# Side-chain preferences of a minibinder against putative pterin-4-alpha-carbinolamine dehydratase 2

The target was the bacterial putative pterin-4-alpha-carbinolamine dehydratase 2.

Target sequence: MNKMTPEEIETALKPIADWQLSEADGATAIERVFRFDDFVQAIAFVNKVAERAETAGHHPDIHIHYNRVRLVLSTHDAGGVTSKDLEMAAAL

Starting binder sequence: DVDFEDGDEDLGEPVELSAAERAATRRRIRALARRFRRYEIEVRARMRQLPGDRTTVLVRLRSLRQ

Structure prediction before any mutation:
């Protein structure tokens, strides 16, 4: 799984423009904030994300600010963003 | 298992929660942490009460492996 350049990432993000280039622990990442009406709906979404992550064997970092969920995707083994991150982002 | 402590982190925009709503939120966070214990996912939570029932809530889930 090959690490993508920032230019490759930005191109891949065009069809999923709600995701943006970011950084986590000194490595490139992509992130998106999802908004919900209340905490219960945010938690239900997080449970769904976690189930997808288990099935895929690939886990985002998840930050919950009550009714907002920020997902951060990066591939630790590659030290940055790979197609695996983009595939998960597109499915969400 | 869930660590509820104050910090200097950006906790985001506060929400207005009654005492009952804060208690329910804590219960849901603990349930979330119990659900994910088997997946080696660390759950950390911070909850800070501000004046006027304003509350900040941050929960972070991070895989401990891979």
């Amino acid at each position: 799984m090959n690490k993508m350049t920032p230019e490759e990432i930005e191109t891949a993000l065009k069809p999923i423009a709600d995701w943006q280039l970011s950084e986590a622990d000194g490595a490139t990442a992509i992130e998106r904030v999802f908004r919900f009406d209340d905490f219960v709906q945010a938690i239900a979404f997080v449970n769904k994300v976690a189930e997808r992550a288990e099935t895929a064997g690939h886990h985002p970092d998840i930050h919950i600010h009550y009714n907002r969920v920020r997902l951060v995707l990066s591939t630790h083994d590659a030290g940055g963003v790979t197609s695996k991150d983009l595939e998960m982002a597109a499915a969400l | 298992d869930v660590d509820f402590e104050d910090g200097d982190e950006d906790l985001g925009e506060p929400v207005e929660l009654s005492a009952a709503e804060r208690a329910a939120t804590r219960r849901r966070i603990r349930a979330l942490a119990r659900r994910f214990r088997r997946y080696e996912i660390e759950v950390r939570a911070r909850m800070r009460q501000l004046p006027g029932d304003r509350t900040t809530v941050l929960v972070r889930l991070r895989s401990l492996r891979q």

All structures and outcomes were predicted rather than measured, and real binding may differ.

## 1. D10S+L32Y

The D10S+L32Y variant was expected to be a much weaker binder than the starting design, which remained the incumbent (the best design so far). The binder's Asp10, in a loop, had grazed target His65, while Leu32, in its helix, had rested against target Ile43. The variant could not be placed confidently on the target. Tyrosine may have been too bulky at position 32, although neither mutation was tested alone.

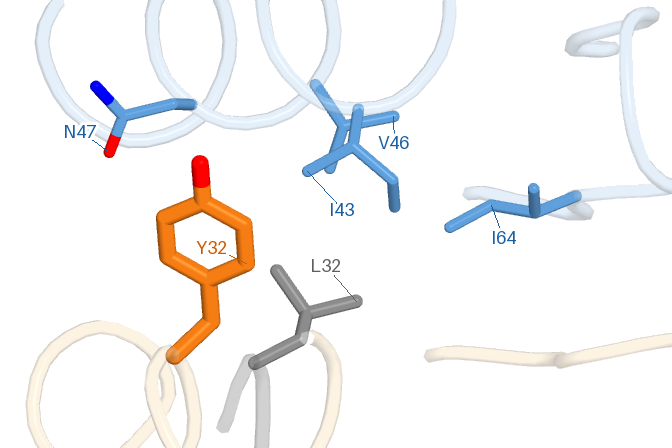
L32Y beside target Ile43, Val46, Asn47 and Ile64, with the old side chain in gray, the new one in orange and target residues in blue. Each close-up shows one of several predicted models, with close polar atoms joined by dashes; the text counts only contacts that most of the models share.

## 2. G12P+E13A

Predicted binding was essentially unchanged by G12P+E13A. In the binder's loop, Pro12 met target His65 more fully than glycine had. Position 13 lost its backbone hydrogen bond to target Arg68, and binder Leu11 lost its own to target His65. Either these bonds mattered little or the proline contact offset their loss. The incumbent was retained.

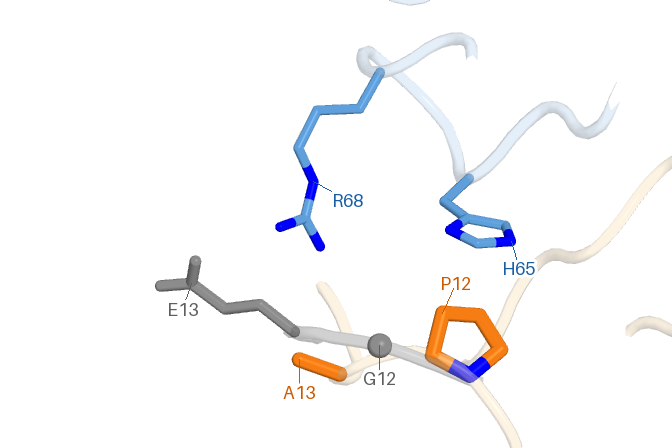
G12P+E13A with target His65 and Arg68.

## 3. L11Q+V59Y

L11Q+V59Y brought a large predicted loss and was discarded. The backbone of binder Leu11 had hydrogen-bonded to target His65. Val59, in the binder's third strand, had paired backbone to backbone with target Ile64 and nestled against it. No reliable binding arrangement emerged for the variant. A large aromatic ring could plausibly hold the paired strands apart, but Gln11 may also have contributed.

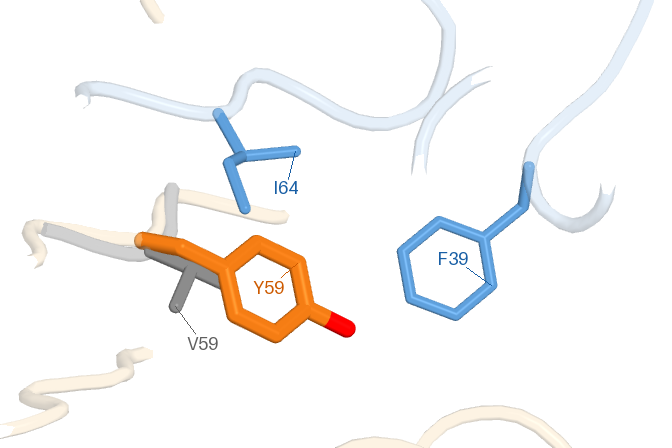
V59Y near target Phe39 and Ile64.

## 4. I29V+V57S

With I29V+V57S, predicted affinity decreased sharply, and the incumbent stood. Ile29 in the binder's helix had contacted target Phe39, and Val57 in its third strand had lain against target Tyr66. Both mutations removed nonpolar surface next to these aromatic rings, which may explain why the variant's position on the target became uncertain.

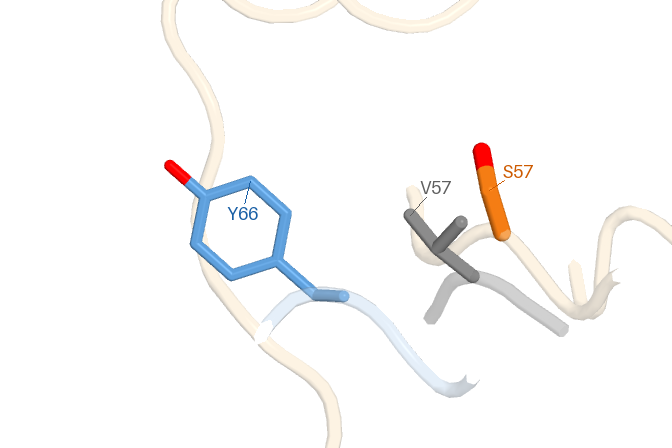
V57S next to target Tyr66.

## 5. G12E+S63Q

G12E+S63Q left predicted binding about the same and was not adopted. Binder Glu12, like the glycine before it, only brushed target His65 and Arg68. In the third strand, Gln63 kept serine's contact with target His59 and added a hydrogen bond, while binder Asp8 gained contacts with target His63 and His65. Binder Glu5, however, came close to the like-charged target Asp25, possibly cancelling any benefit.

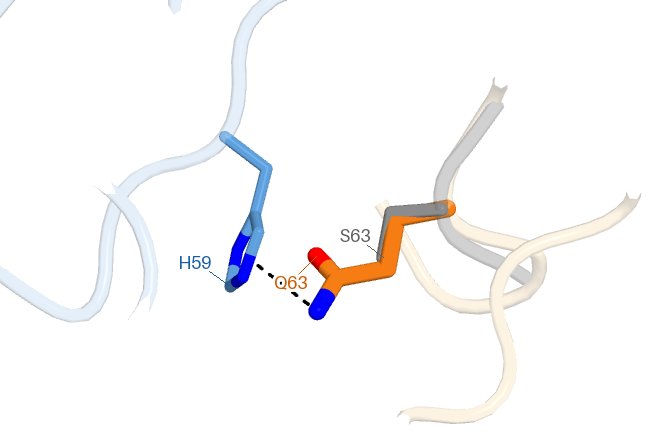
S63Q with target His59.

## 6. T25V+Y39H

Predicted binding was improved by T25V+Y39H, which became the incumbent. Both sites lay in the binder's helix. Val25 contacted target Phe39 as threonine had, but with a methyl group replacing the hydroxyl, probably a better match for an aromatic ring. His39 engaged target Glu54, which tyrosine had only skimmed.

Binder Val57 also gained contact with target Phe39 and backbone pairing with target Tyr66. Meanwhile, binder Glu13 lost its hydrogen bond to target Arg68, and binder Leu32 its contact with target Ile43. The gain could not be assigned to either mutation alone.

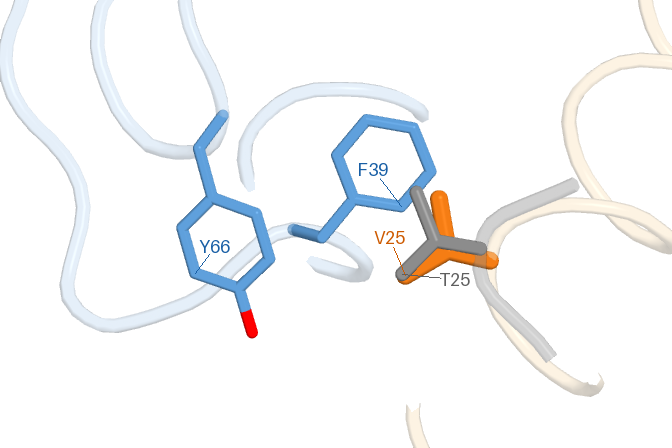
T25V beside target Phe39 and Tyr66.

## 7. L58Y

Predicted affinity increased with L58Y, and the mutation was carried forward. Leucine at this third-strand position had leaned on target His65. Tyrosine kept that contact and also reached target His63, lying against it and forming a hydrogen bond. As the sole mutation, it accounted for the gain, presumably because a flat ring with a polar tip suited these neighbouring histidines.

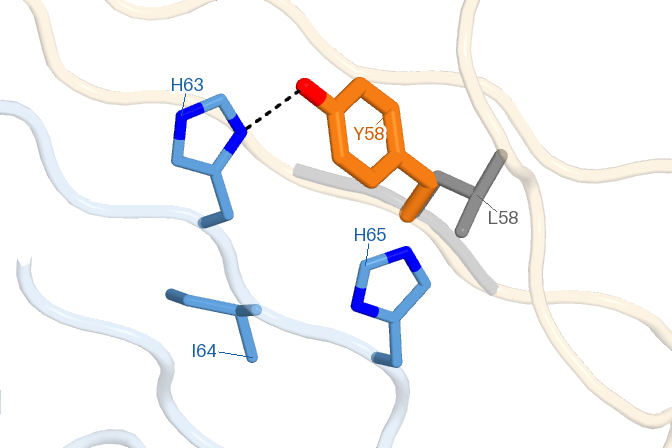
L58Y alongside target His63, Ile64 and His65.

## 8. E13L

E13L made no appreciable difference to predicted binding, so the incumbent was kept. The binder's Glu13 had by now only a marginal contact with target Arg68, and leucine found no stable partner. Together with the earlier alanine substitution, this suggested that the loop position contributed little.

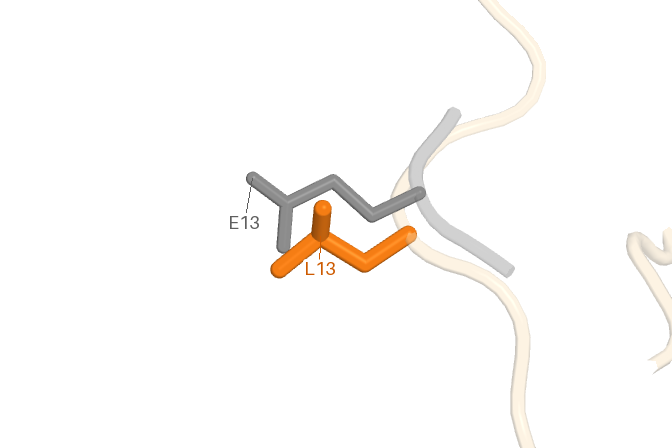
E13L, with no target residue near enough to be drawn.

## 9. R35N

The R35N variant was expected to bind about as well as the incumbent and did not replace it. From the binder's helix, Arg35 had lain against target Asn47, hydrogen-bonded to it and formed a salt bridge with target Glu51. The shorter, neutral asparagine scarcely reached Asn47. The lost interactions apparently offered little net benefit, as is common when water competes for polar groups.

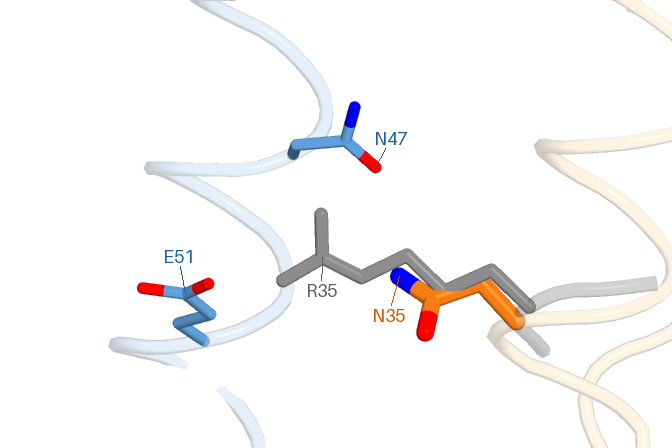
R35N with target Asn47 and Glu51.

## 10. R60M+R65M

R60M+R65M produced neither a predicted gain nor a clear loss, and was set aside. Binder Arg60, in the third strand, had formed a salt bridge with target Asp61 and contacted target His63. Arg65, in the terminal loop, had paired with target Glu54. Met60 only grazed target Ile62 and His63, and Met65 made no lasting contact. The salt bridges seemed dispensable, although a new contact between binder Arg62 and target Asp61 may have compensated.

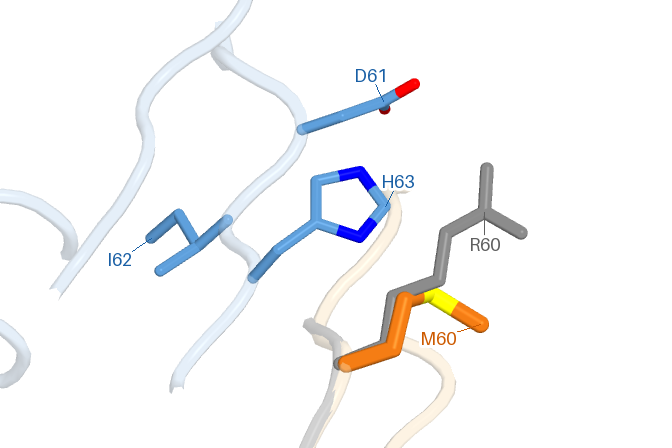
R60M near target Asp61, Ile62 and His63.

## 11. V25E+R65Y

Predicted binding was much weaker with V25E+R65Y, and the incumbent stayed. Binder Glu25 still lay against target Phe39, whereas Tyr65 lost arginine's salt bridge to target Glu54. Binder Arg62 took over from Arg60 in pairing with target Asp61. Since removal of Arg65 had just been tolerated, the likelier cause was a charged carboxylate pressed against a nonpolar ring, though V25E was not tested separately.

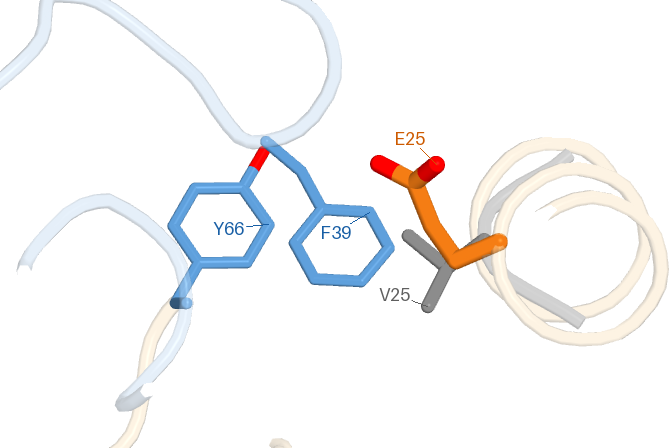
V25E beside target Phe39 and Tyr66.

## 12. R28D+V59I

Predicted affinity held roughly level with R28D+V59I, which was not retained. In the binder's helix, Asp28 kept arginine's contact with target Phe39 but no longer reached target Val40. Ile59 preserved the pairing with target Ile64 and extended to Phe39, while binder Ile29 and Val57 lost touch with that ring. Binder Ile41 gained contact with target His59. Packing appeared to have been redistributed without net benefit.

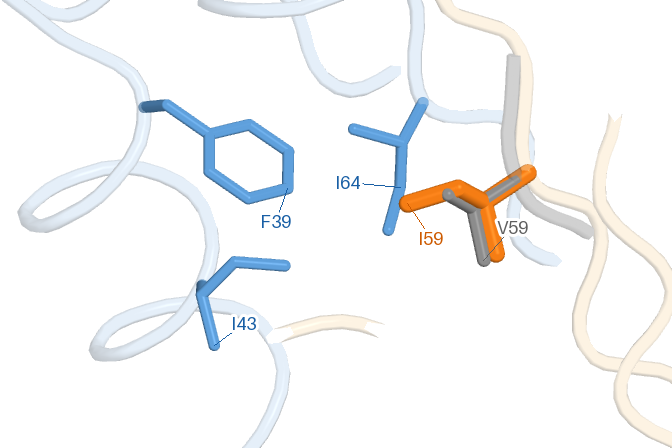
V59I among target Phe39, Ile43 and Ile64.

## 13. F36M+H39Y

F36M+H39Y gave a predicted gain and became the incumbent. In the binder's helix, Met36 contacted target Ala50 as phenylalanine had. The restored Tyr39 lay against both target Ala50 and Glu54, where histidine had met only Glu54. Binder Ile41 and Leu61 gained contacts with target His59 and Ile64, respectively.

Tyr39 had hardly reached the target in the starting design, so the slimmer, more flexible methionine may have let it settle closer. The separate effects of the mutations remained unresolved.

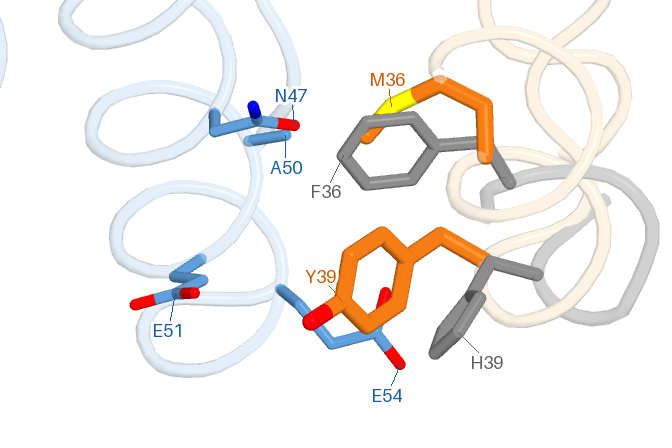
F36M+H39Y with target Asn47, Ala50, Glu51 and Glu54.

## 14. Y39P+L61M

Predicted binding was reduced by Y39P+L61M, and neither mutation was kept. Binder Pro39 lost tyrosine's contacts with target Ala50 and Glu54, and proline also tends to disrupt helices. In the third strand, Met61 retained contact with target Val46 and pairing with target Ile62, but lost target Ile64. Either change could have been responsible. New contacts elsewhere, including a salt bridge from binder Arg38 to target Glu54, did not make up the difference.

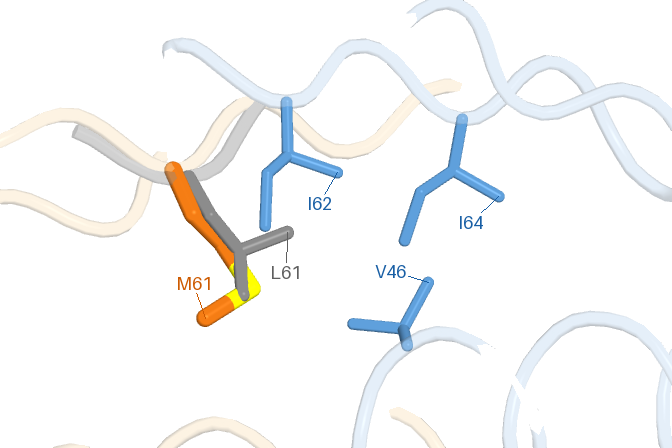
L61M near target Val46, Ile62 and Ile64.

## 15. I41V

With I41V, predicted binding was effectively unchanged, and the incumbent remained. Valine in the binder's second strand touched target His59 just as isoleucine had, suggesting that the extra carbon was unnecessary.

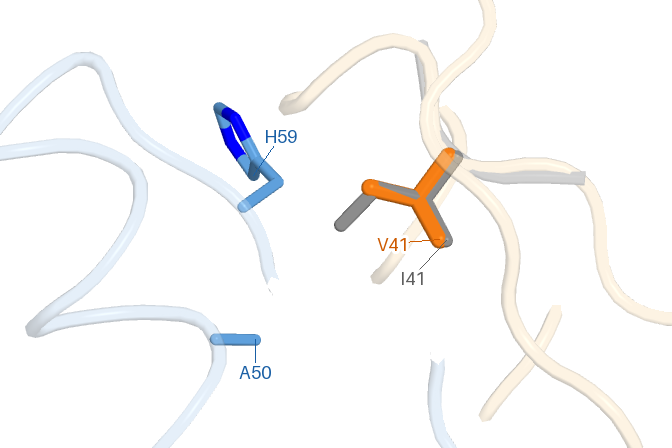
I41V with target Ala50 and His59.

## 16. R28L+Y58L

The R28L+Y58L variant was expected to be a far weaker binder and was rejected. Binder Leu28 preserved arginine's contacts with target Phe39 and Val40. Leu58 still met target His65 but gave up the packing and hydrogen bond with target His63. Binder Tyr39 and Ile41 also lost their target contacts, although Leu11, Leu32 and Arg38 gained some. Reversing the favorable L58Y mutation probably explained part of the loss, but a cost from Leu28 could not be excluded.

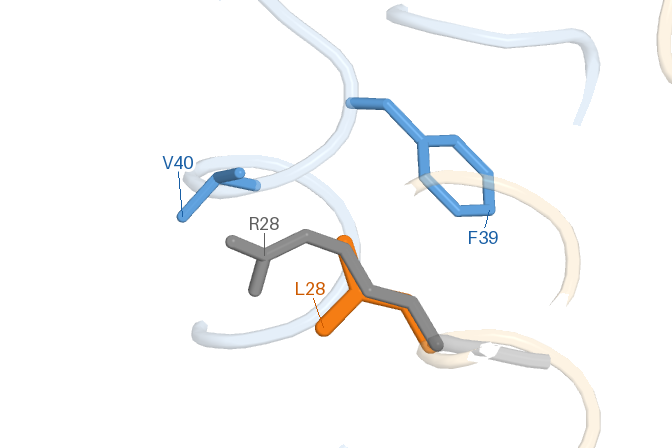
R28L beside target Phe39 and Val40.

## 17. R35I+R60I

R35I+R60I left predicted affinity much as it was and was not carried forward. Binder Ile35 lost arginine's hydrogen bond to target Asn47, and Ile60 lost the salt bridge to target Asp61, leaving each with only glancing contacts. Binder Leu32, Met36 and Arg62 picked up contacts with target Ile43, Asn47 and Asp61, respectively. Both arginines again appeared replaceable.

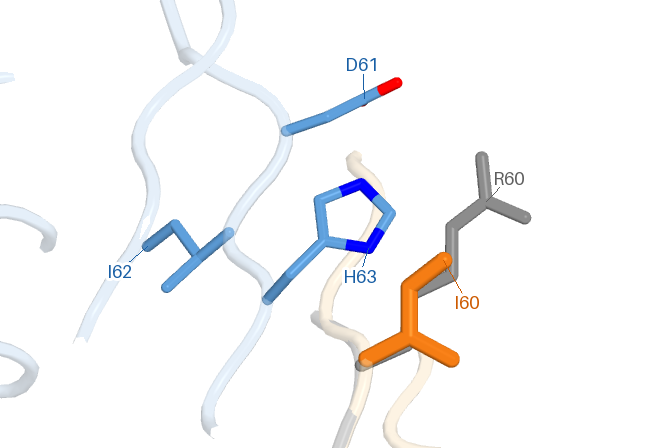
R60I alongside target Asp61, Ile62 and His63.

## 18. L61H+Q66T

A large predicted loss followed from L61H+Q66T, so the incumbent was retained. Binder His61 kept its contact and backbone pairing with target Ile62, but lost leucine's contacts with target Val46 and Ile64. Binder Val57 also parted from target Phe39, and binder Arg60 from target Asp61. The binder's terminal residue only brushed target His76, whether glutamine or threonine. A polar ring in a hydrophobic patch was therefore the more probable cause.

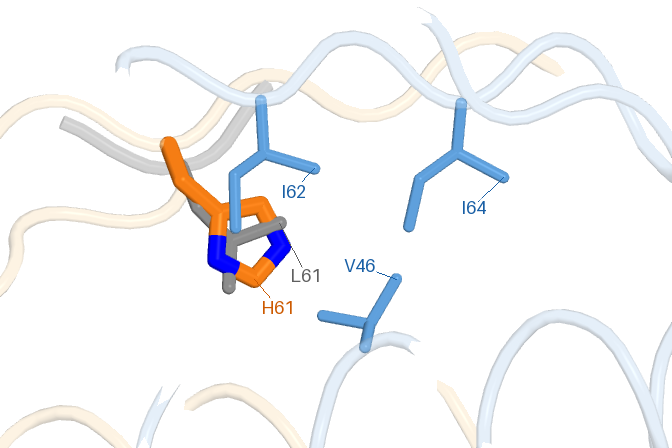
L61H with target Val46, Ile62 and Ile64.

## The final design and what the target favors

The best design overall was variant 13, which differed from the start by T25V+F36M+L58Y, position 39 having returned to tyrosine. Its interface was modelled with confidence, and it was expected to be a much stronger binder than the starting design.

Final binder sequence: DVDFEDGDEDLGEPVELSAAERAAVRRRIRALARRMRRYEIEVRARMRQLPGDRTTVYVRLRSLRQ

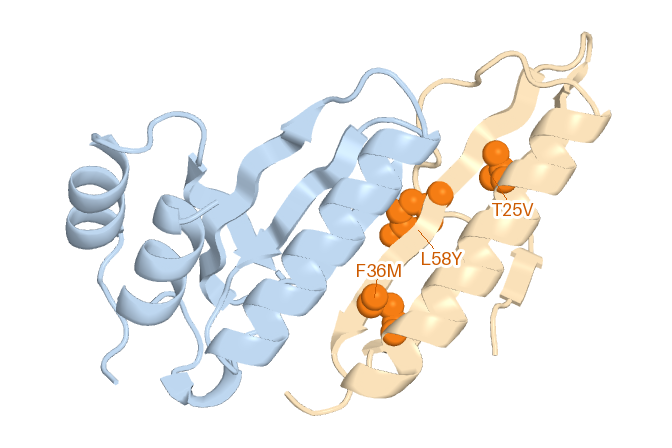
The final complex, with the target in pale blue, the binder in pale orange and the side chains that differ from the start as orange spheres.

The predictions favored a binder whose third strand paired, through Val57, Val59 and Leu61, with the backbone of target Tyr66, Ile64 and Ile62. Aliphatic side chains suited these sites: valine at 57, valine or isoleucine at 59, and leucine at 61. The best-supported single preference was tyrosine at binder position 58, spanning target His63 and His65. Along the binder's helix, the predictions favored nonpolar Val25 and Ile29 against target Phe39, and Met36 together with Tyr39 over target Ala50 and Glu54. Binder positions 12, 13, 35, 41, 60 and 63 tolerated the substitutions tried, and the salt bridges appeared to matter little.

The predictions argued against a negative charge at binder position 25, small polar residues at 57, histidine at 61, bulky rings at 32 or 59, and proline at 39. Each of these cautions was inferred from a variant with paired mutations, but together they pointed to preserving the strand pairing and the close-fitting nonpolar side chains around it.